# Fitting a nanobody to a gp18 plug domain

How can a binder grip a surface where greasy side chains lie beside exposed backbone and charged groups? It has to cover the former without leaving the latter short of polar partners. Here the target is a cyanophage baseplate Pam3 plug gp18 domain-containing protein from Asaia, and the binder is a nanobody.

Target sequence: MTGIIPLTATPYQTLNIVLDGQNIRLDVQQRRTGVYLNVWLNDVQVVAGALALTDTYIVRAAYLGLPGDFAFIDLQGSDDPDYSGFGTRWFLFYSGA

Starting nanobody: QVQLQESGGGLVQAGGSLRLSCAASGSIVSFEFLDWDRQAPGKQRELVATITKGGEALYADSVKGRFTISRDNAKNTVYLQMNSLKPEDTAVYYCNARTFRDGRIKPDYWGQGTQVTVSS

Here is the predicted structure of the unmutated complex.
């Protein structure tokens, strides 16, 4: 499964999504140093505080049982994400690989 | 290596339509993104549309609702349907492919470009 995870332009949000048949909870949090992700797989937290870098898979944790990974893309350049541009400039991409 | 070749450009009146094609010399199935960029004279190259290997599309605000990107994996071809064309859409349009390599998603393959000219 591959697709865009819809984000809103807020400094903190939680999404409950089904990806590759798995229940995923995703926290997306703006901190002073960047955007960070927390990931739960079937209600068990498997990633805490992973820094989001543009064009880079974030979790890199196939050994944690996740069915895929996340990356931000910047439609206007190669800058790392900021919450104010979610939905217009920075998009969160999921790739089930 | 995969080579990309754009076609379908030309001269069209404002309000008209064109369909651009980008034919690949090999499989496009594994490419993370297939993009259409454009560059007008004296301007920077800008992303117009992109499509993921899963088929989800994103568009620049300037073309949203008028342009549609699609891919045909069986024909190793990506398309850009351009409707309601405006003079400001005049540019050289480029196809490119982004792959995952060395921990990053990188623009690894580029086409030669095709000219689109929209007259008033």
């Amino acid at each position: 499964m591959t697709g865009i995870i819809p984000l809103t332009a807020t400094p903190y949000q939680t999404l409950n999504i089904v990806l590759d048949g798995q229940n995923i909870r995703l926290d997306v949090q703006q901190r002073r140093t960047g955007v960070y992700l927390n990931v739960w797989l079937n209600d068990v937290q498997v990633v805490a505080g992973a820094l989001a870098l543009t064009d880079t898979y974030i979790v890199r944790a196939a050994y944690l049982g996740l069915p895929g990974d996340f990356a931000f893309i910047d439609l206007q350049g190669s800058d790392d994400p900021d919450y104010s541009g979610f939905g217009t400039r920075w998009f969160l991409f999921y790739s089930g690989a | 290596q995969v080579q990309l070749q754009e076609s379908g450009g030309g001269l069209v009146q404002a309000g008209g339509s064109l369909r651009l094609s980008c034919a690949a010399s090999g499989s496009i199935v594994s490419f993370e993104f297939l993009d259409w960029d454009r560059q007008a004279p004296g301007k920077q190259r800008e992303l117009v549309a992109t499509i993921t290997k899963g088929g989800e599309a994103l568009y620049a605000d300037s073309v949203k609702g008028r342009f549609t990107i699609s891919r045909d994996n069986a024909k190793n071809t990506v398309y850009l349907q351009m409707n309601s064309l405006k003079p400001e859409d005049t540019a050289v349009y480029y196809c490119n492919a982004r792959t995952f390599r060395d921990g990053r998603i990188k623009p690894d393959y580029w086409g030669q470009g095709t000219q689109v000219t929209v007259s008033s």

Every structure and outcome below is a computed prediction, not a laboratory measurement. Numbering runs sequentially along each chain rather than following an antibody scheme.

The target's strands present Ile4, Ala71, Ile73, Phe91 and Phe93, while its loops supply Asp55, Tyr57, Arg60 and Leu75. All mutations are in the nanobody, and each variant is compared with its parent, the best design so far.

## 1. G54T/E56N

Is it true that G54T/E56N binds about as well as the starting design? No, it is predicted to bind worse. Thr54 settles against the target's Thr2, but Asn56 loses the glutamate's hold on Gly3 and Ile4, including a hydrogen bond to the Ile4 backbone. The shorter side chain probably cannot reach.

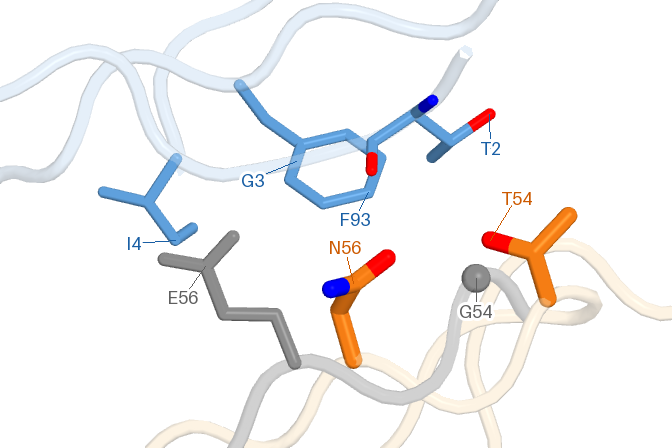
G54T/E56N near target Thr2, Gly3, Ile4 and Phe93, with old side chains gray, new ones orange and target residues blue. These views use one predicted model apiece and draw its polar contacts as dashes; the description keeps to bonds found in a majority of the models.

## 2. T52L/I105L

Could T52L/I105L weaken the interaction? That is unlikely: predicted binding improves greatly, and this variant becomes the parent. Thr52 reached only the target's Phe93, whereas Leu52 also covers Gly3 and Ile4, plausibly filling a hydrophobic gap. Leu105 keeps its backbone hydrogen bond to target Asp55 and now rests on that residue instead of Tyr57. The binder's Phe100 also gains Ala71 and Phe93, and its Glu32 bonds to Ser95. Neither mutation can take sole credit.

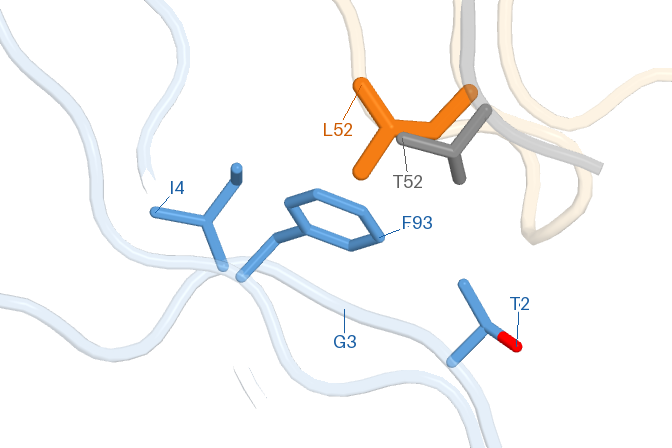
T52L beside target Thr2, Gly3, Ile4 and Phe93.

## 3. K53T/G54N/G103Y

What is K53T/G54N/G103Y likely to do to binding? It should enhance it, and all three mutations are carried forward. Tyr103 retains glycine's backbone hydrogen bond to target Tyr57 and adds a ring against Tyr57 and Arg60. Asn54 bonds to the target's Thr2 backbone, while Thr53 only grazes Thr2. These gains apparently outweigh losing the bond from binder Glu32 to Ser95.

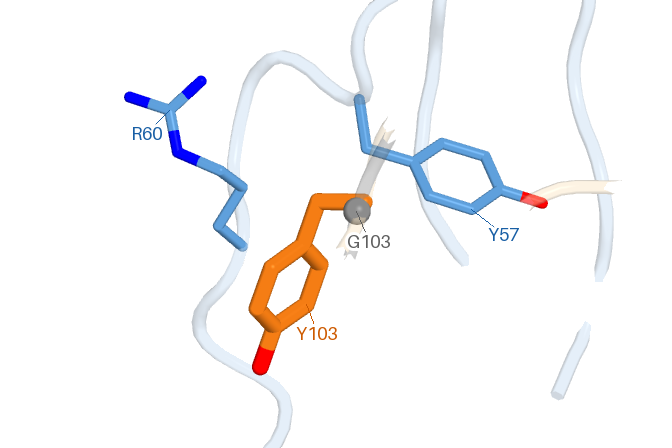
G103Y beside target Tyr57 and Arg60.

## 4. E32Y/L52H

Is binding preserved, improved or reduced after E32Y/L52H? It is sharply reduced in the prediction. Both original residues lay against the target's Phe93, with Leu52 also covering Gly3 and Ile4. The variant cannot be placed reliably, so a polar histidine in a greasy spot, or crowding by tyrosine, is only a guess at the cause.

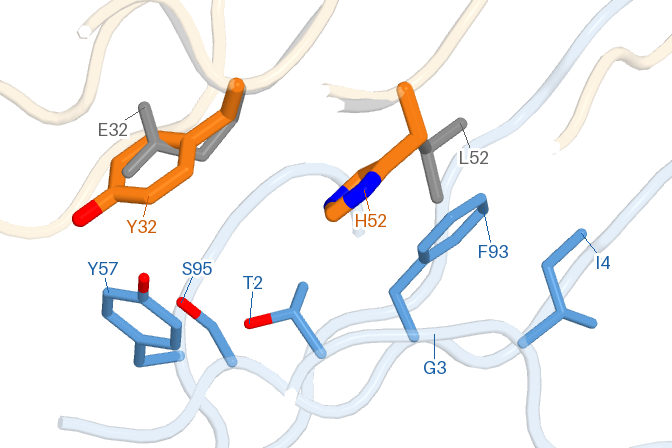
E32Y/L52H with target Thr2, Gly3, Ile4, Tyr57, Phe93 and Ser95.

## 5. L58F/L105F

Does L58F/L105F bind about as well as the parent? No, it is expected to bind far worse. In the parent, Leu58 nestles among target Ile4, Leu75 and Phe91, and Leu105 lies against Asp55. One or both rings may be too bulky, but no dependable binding arrangement emerges to show which.

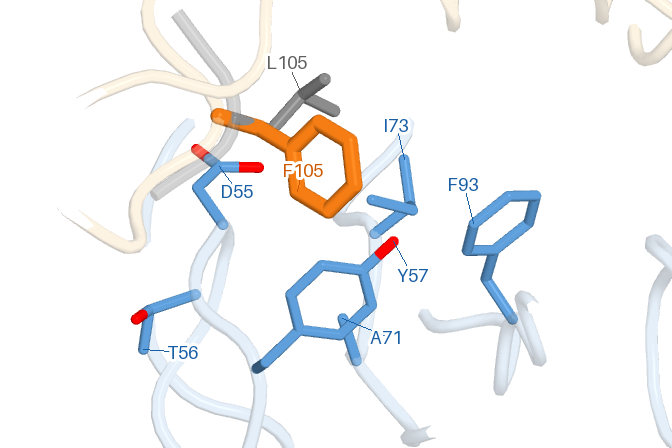
L105F near target Asp55, Thr56, Tyr57, Ala71, Ile73 and Phe93.

## 6. L58A/Y59T/Y103F

Could L58A/Y59T/Y103F weaken binding? Yes, the predicted loss is large. Ala58 still meets target Leu75 and Phe91 but falls short of Ile4. Phe103 keeps the tyrosine's contacts, and position 59 merely brushes Leu75 either way, so a hollow left at 58 is the likeliest explanation.

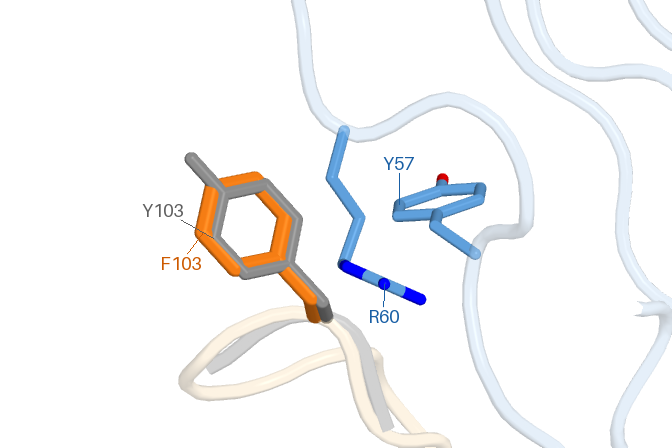
Y103F beside target Tyr57 and Arg60.

## 7. L52I/N54Q

What should L52I/N54Q do to binding? Probably very little, so the parent stays. Ile52 keeps target Gly3 and Phe93 but lets go of Ile4. Gln54 trades the hydrogen bond to Thr2 for packing against Met1 and Thr2. Either the lost contacts are dispensable or the new ones compensate.

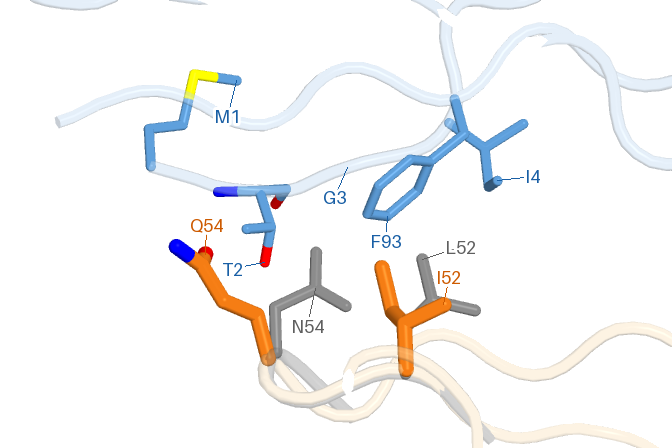
L52I/N54Q with target Met1, Thr2, Gly3, Ile4 and Phe93.

## 8. F100T/Y103D

Does F100T/Y103D preserve, improve or reduce binding? It greatly reduces predicted binding. Thr100 retains target Tyr57 but gives up Ala71 and Phe93. Asp103 keeps the backbone bond to Tyr57 and still touches Arg60, yet no longer packs against the Tyr57 side chain. An acid near arginine seems poor compensation for two aromatic rings.

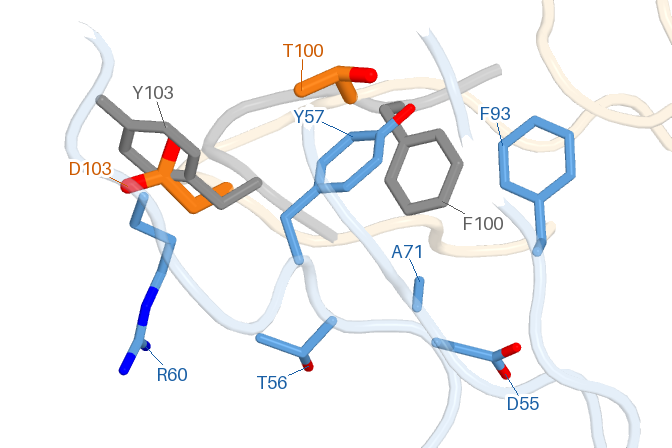
F100T/Y103D with target Asp55, Thr56, Tyr57, Arg60, Ala71 and Phe93.

## 9. F100R/Y103F

True or false: F100R/Y103F matches the parent? False, as modelled binding is weaker. Arg100 forms a salt bridge with target Asp69 but abandons Ala71 and Phe93. Phe103 gains a hydrogen bond involving the backbone with target Thr56 while losing its packing on Tyr57. The binder's Glu32 swaps Phe93 for hydrogen bonds to Tyr57 and Ser95, and its Leu58 loses Ile4. The added polar contacts apparently cannot repay the lost hydrophobic ones.

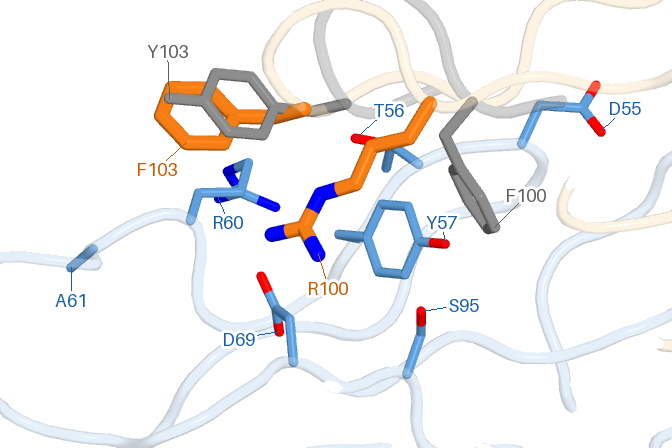
F100R/Y103F with target residues including Thr56, Tyr57, Arg60 and Asp69.

## 10. A57G/R101I/D102G

Might A57G/R101I/D102G weaken the interaction? Probably not; it should stay similar, and the parent is retained. None of the three original residues holds the target steadily. Gly102 now skims target Tyr57 and the binder's Tyr103 bonds to the Arg60 backbone, without evident benefit.

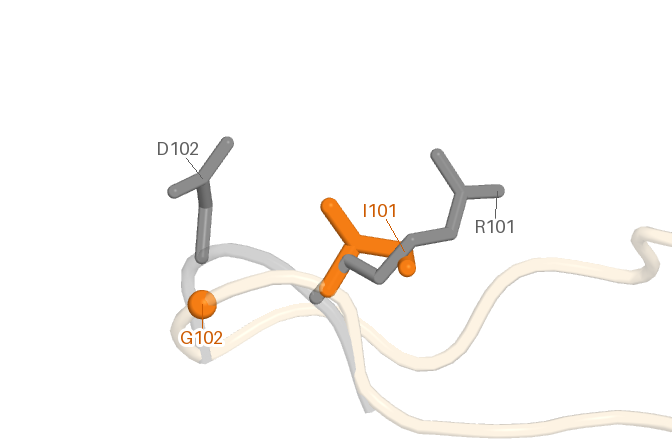
R101I/D102G, with no target residue close enough to draw.

## 11. N54L/Y103K

What is the likely effect of N54L/Y103K? It should diminish binding. Leucine's side chain cannot make asparagine's hydrogen bond to target Thr2 and hardly reaches that residue. Lys103 holds on to Tyr57 but loses Arg60, whose positive charge may repel it. Either mutation could be responsible.

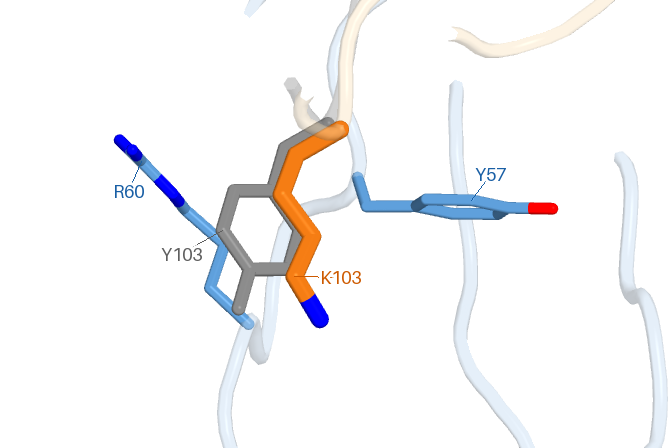
Y103K beside target Tyr57 and Arg60.

## 12. A57G/T99A

Is binding preserved, improved or reduced with A57G/T99A? It is predicted to be preserved, and the parent stands. Neither binder position makes lasting contact before or after, which probably explains why trimming them matters so little.

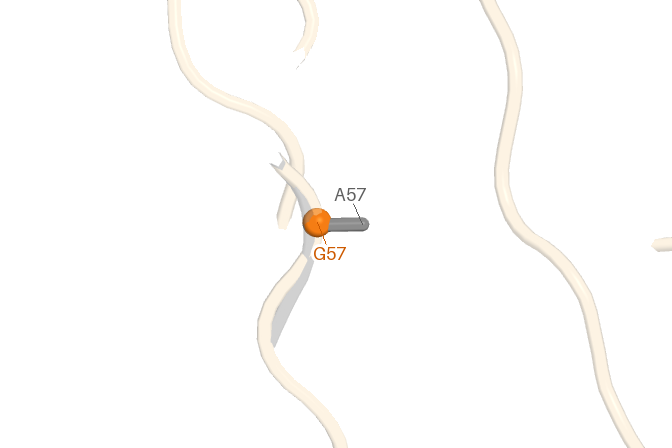
A57G, with no target residue near enough to show.

## 13. F33R/L52I/R98M

Do F33R/L52I/R98M and the parent bind about equally? No, the variant is predicted to be far weaker. Arg33 makes a salt bridge with target Asp55 but deserts Ile73 and Phe93, which Phe33 covered. Met98 loses a faint contact with Ile73, and the binder's Leu58 slips off Ile4. Ile52 keeps leucine's contacts here and was tolerated in variant 7, so suspicion falls mainly on position 33.

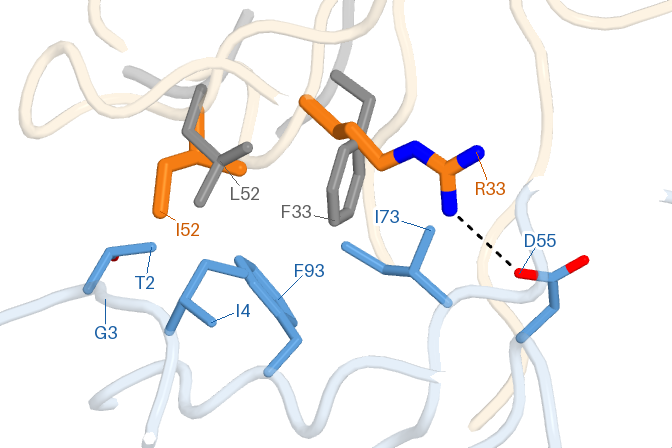
F33R/L52I with target Thr2, Gly3, Ile4, Asp55, Ile73 and Phe93.

## 14. F33L/L58K

Could F33L/L58K weaken binding? Yes, it likely does so severely. Leu33 reaches target Ile73 but not Phe93. Lys58 keeps Leu75 and Phe91, loses Ile4 and brings a charge into oily surroundings. Both hydrophobic patches seem less well served, though their shares of the loss cannot be separated.

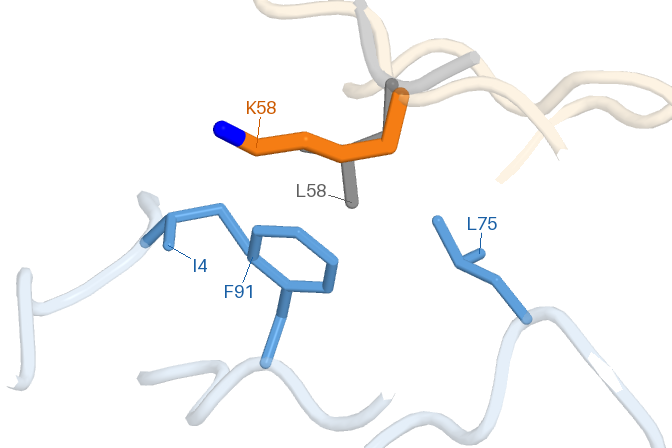
L58K beside target Ile4, Leu75 and Phe91.

## 15. F33K/T53S

What is F33K/T53S likely to do? It should diminish binding greatly. Lys33 scarcely meets target Ile73 and misses Phe93, while Ser53 stays marginal, as threonine was. The binder's Leu52 loses Gly3 and its Leu58 loses Ile4, suggesting that the ring at 33 helps seat neighboring residues too.

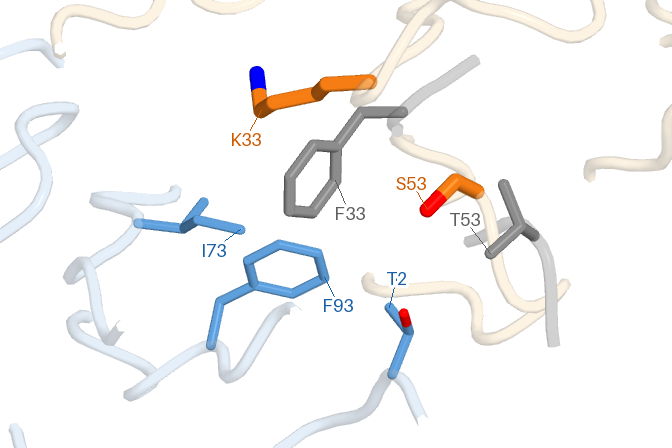
F33K/T53S with target Thr2, Ile73 and Phe93.

## 16. E32N/D108L

Does E32N/D108L leave binding preserved, improved or reduced? Predicted binding is improved, and both mutations are kept. Asn32 lies against target Phe93 just as glutamate did, and position 108 has no stable contact in either form, so the contacts do not explain the gain. Removing two negative charges may help near an acidic target loop, but that is conjecture.

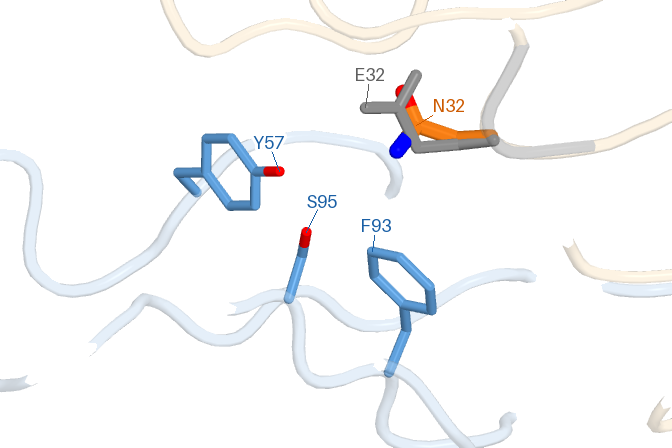
E32N near target Tyr57, Phe93 and Ser95.

## What this target wants

The best design is variant 16, which carries E32N/T52L/K53T/G54N/G103Y/I105L/D108L. Its interface is modelled with confidence, and it is predicted to bind far better than the starting nanobody.

Final sequence: QVQLQESGGGLVQAGGSLRLSCAASGSIVSFNFLDWDRQAPGKQRELVATILTNGEALYADSVKGRFTISRDNAKNTVYLQMNSLKPEDTAVYYCNARTFRDYRLKPLYWGQGTQVTVSS

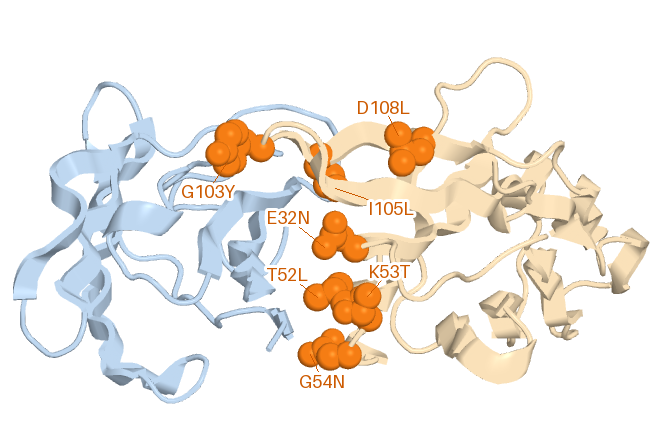
The final complex, with the target pale blue, the binder pale orange and side chains that differ from the start as orange spheres.

The predictions favor well-fitted hydrophobic side chains over the target's strands. Binder Phe33 covers Ile73 and Phe93, and binder Phe100 spans Tyr57, Ala71 and Phe93. Position 52 suits leucine or isoleucine near Gly3 and Phe93. Position 58 suits leucine among Ile4, Leu75 and Phe91, with framework Leu47 also against Leu75.

Around this core, they favor polar side chains that reach the target's exposed backbone: Glu56 at Ile4 and Asn54 at Thr2, though glutamine at 54 appears tolerable. On the target's loop, binder Tyr103 lies against Tyr57 and Arg60, and the backbones of positions 103 and 105 bond to Tyr57 and Asp55, respectively. Asn32 and Leu108 are favored as a pair, while binder positions 57, 99, 101 and 102 look permissive.

The predictions argue against exchanging the rings at 33, 100 or 103 for charged residues, even when a salt bridge forms, and against shrinking, enlarging or charging Leu58. Because every variant combines mutations, these preferences for individual positions remain inferences.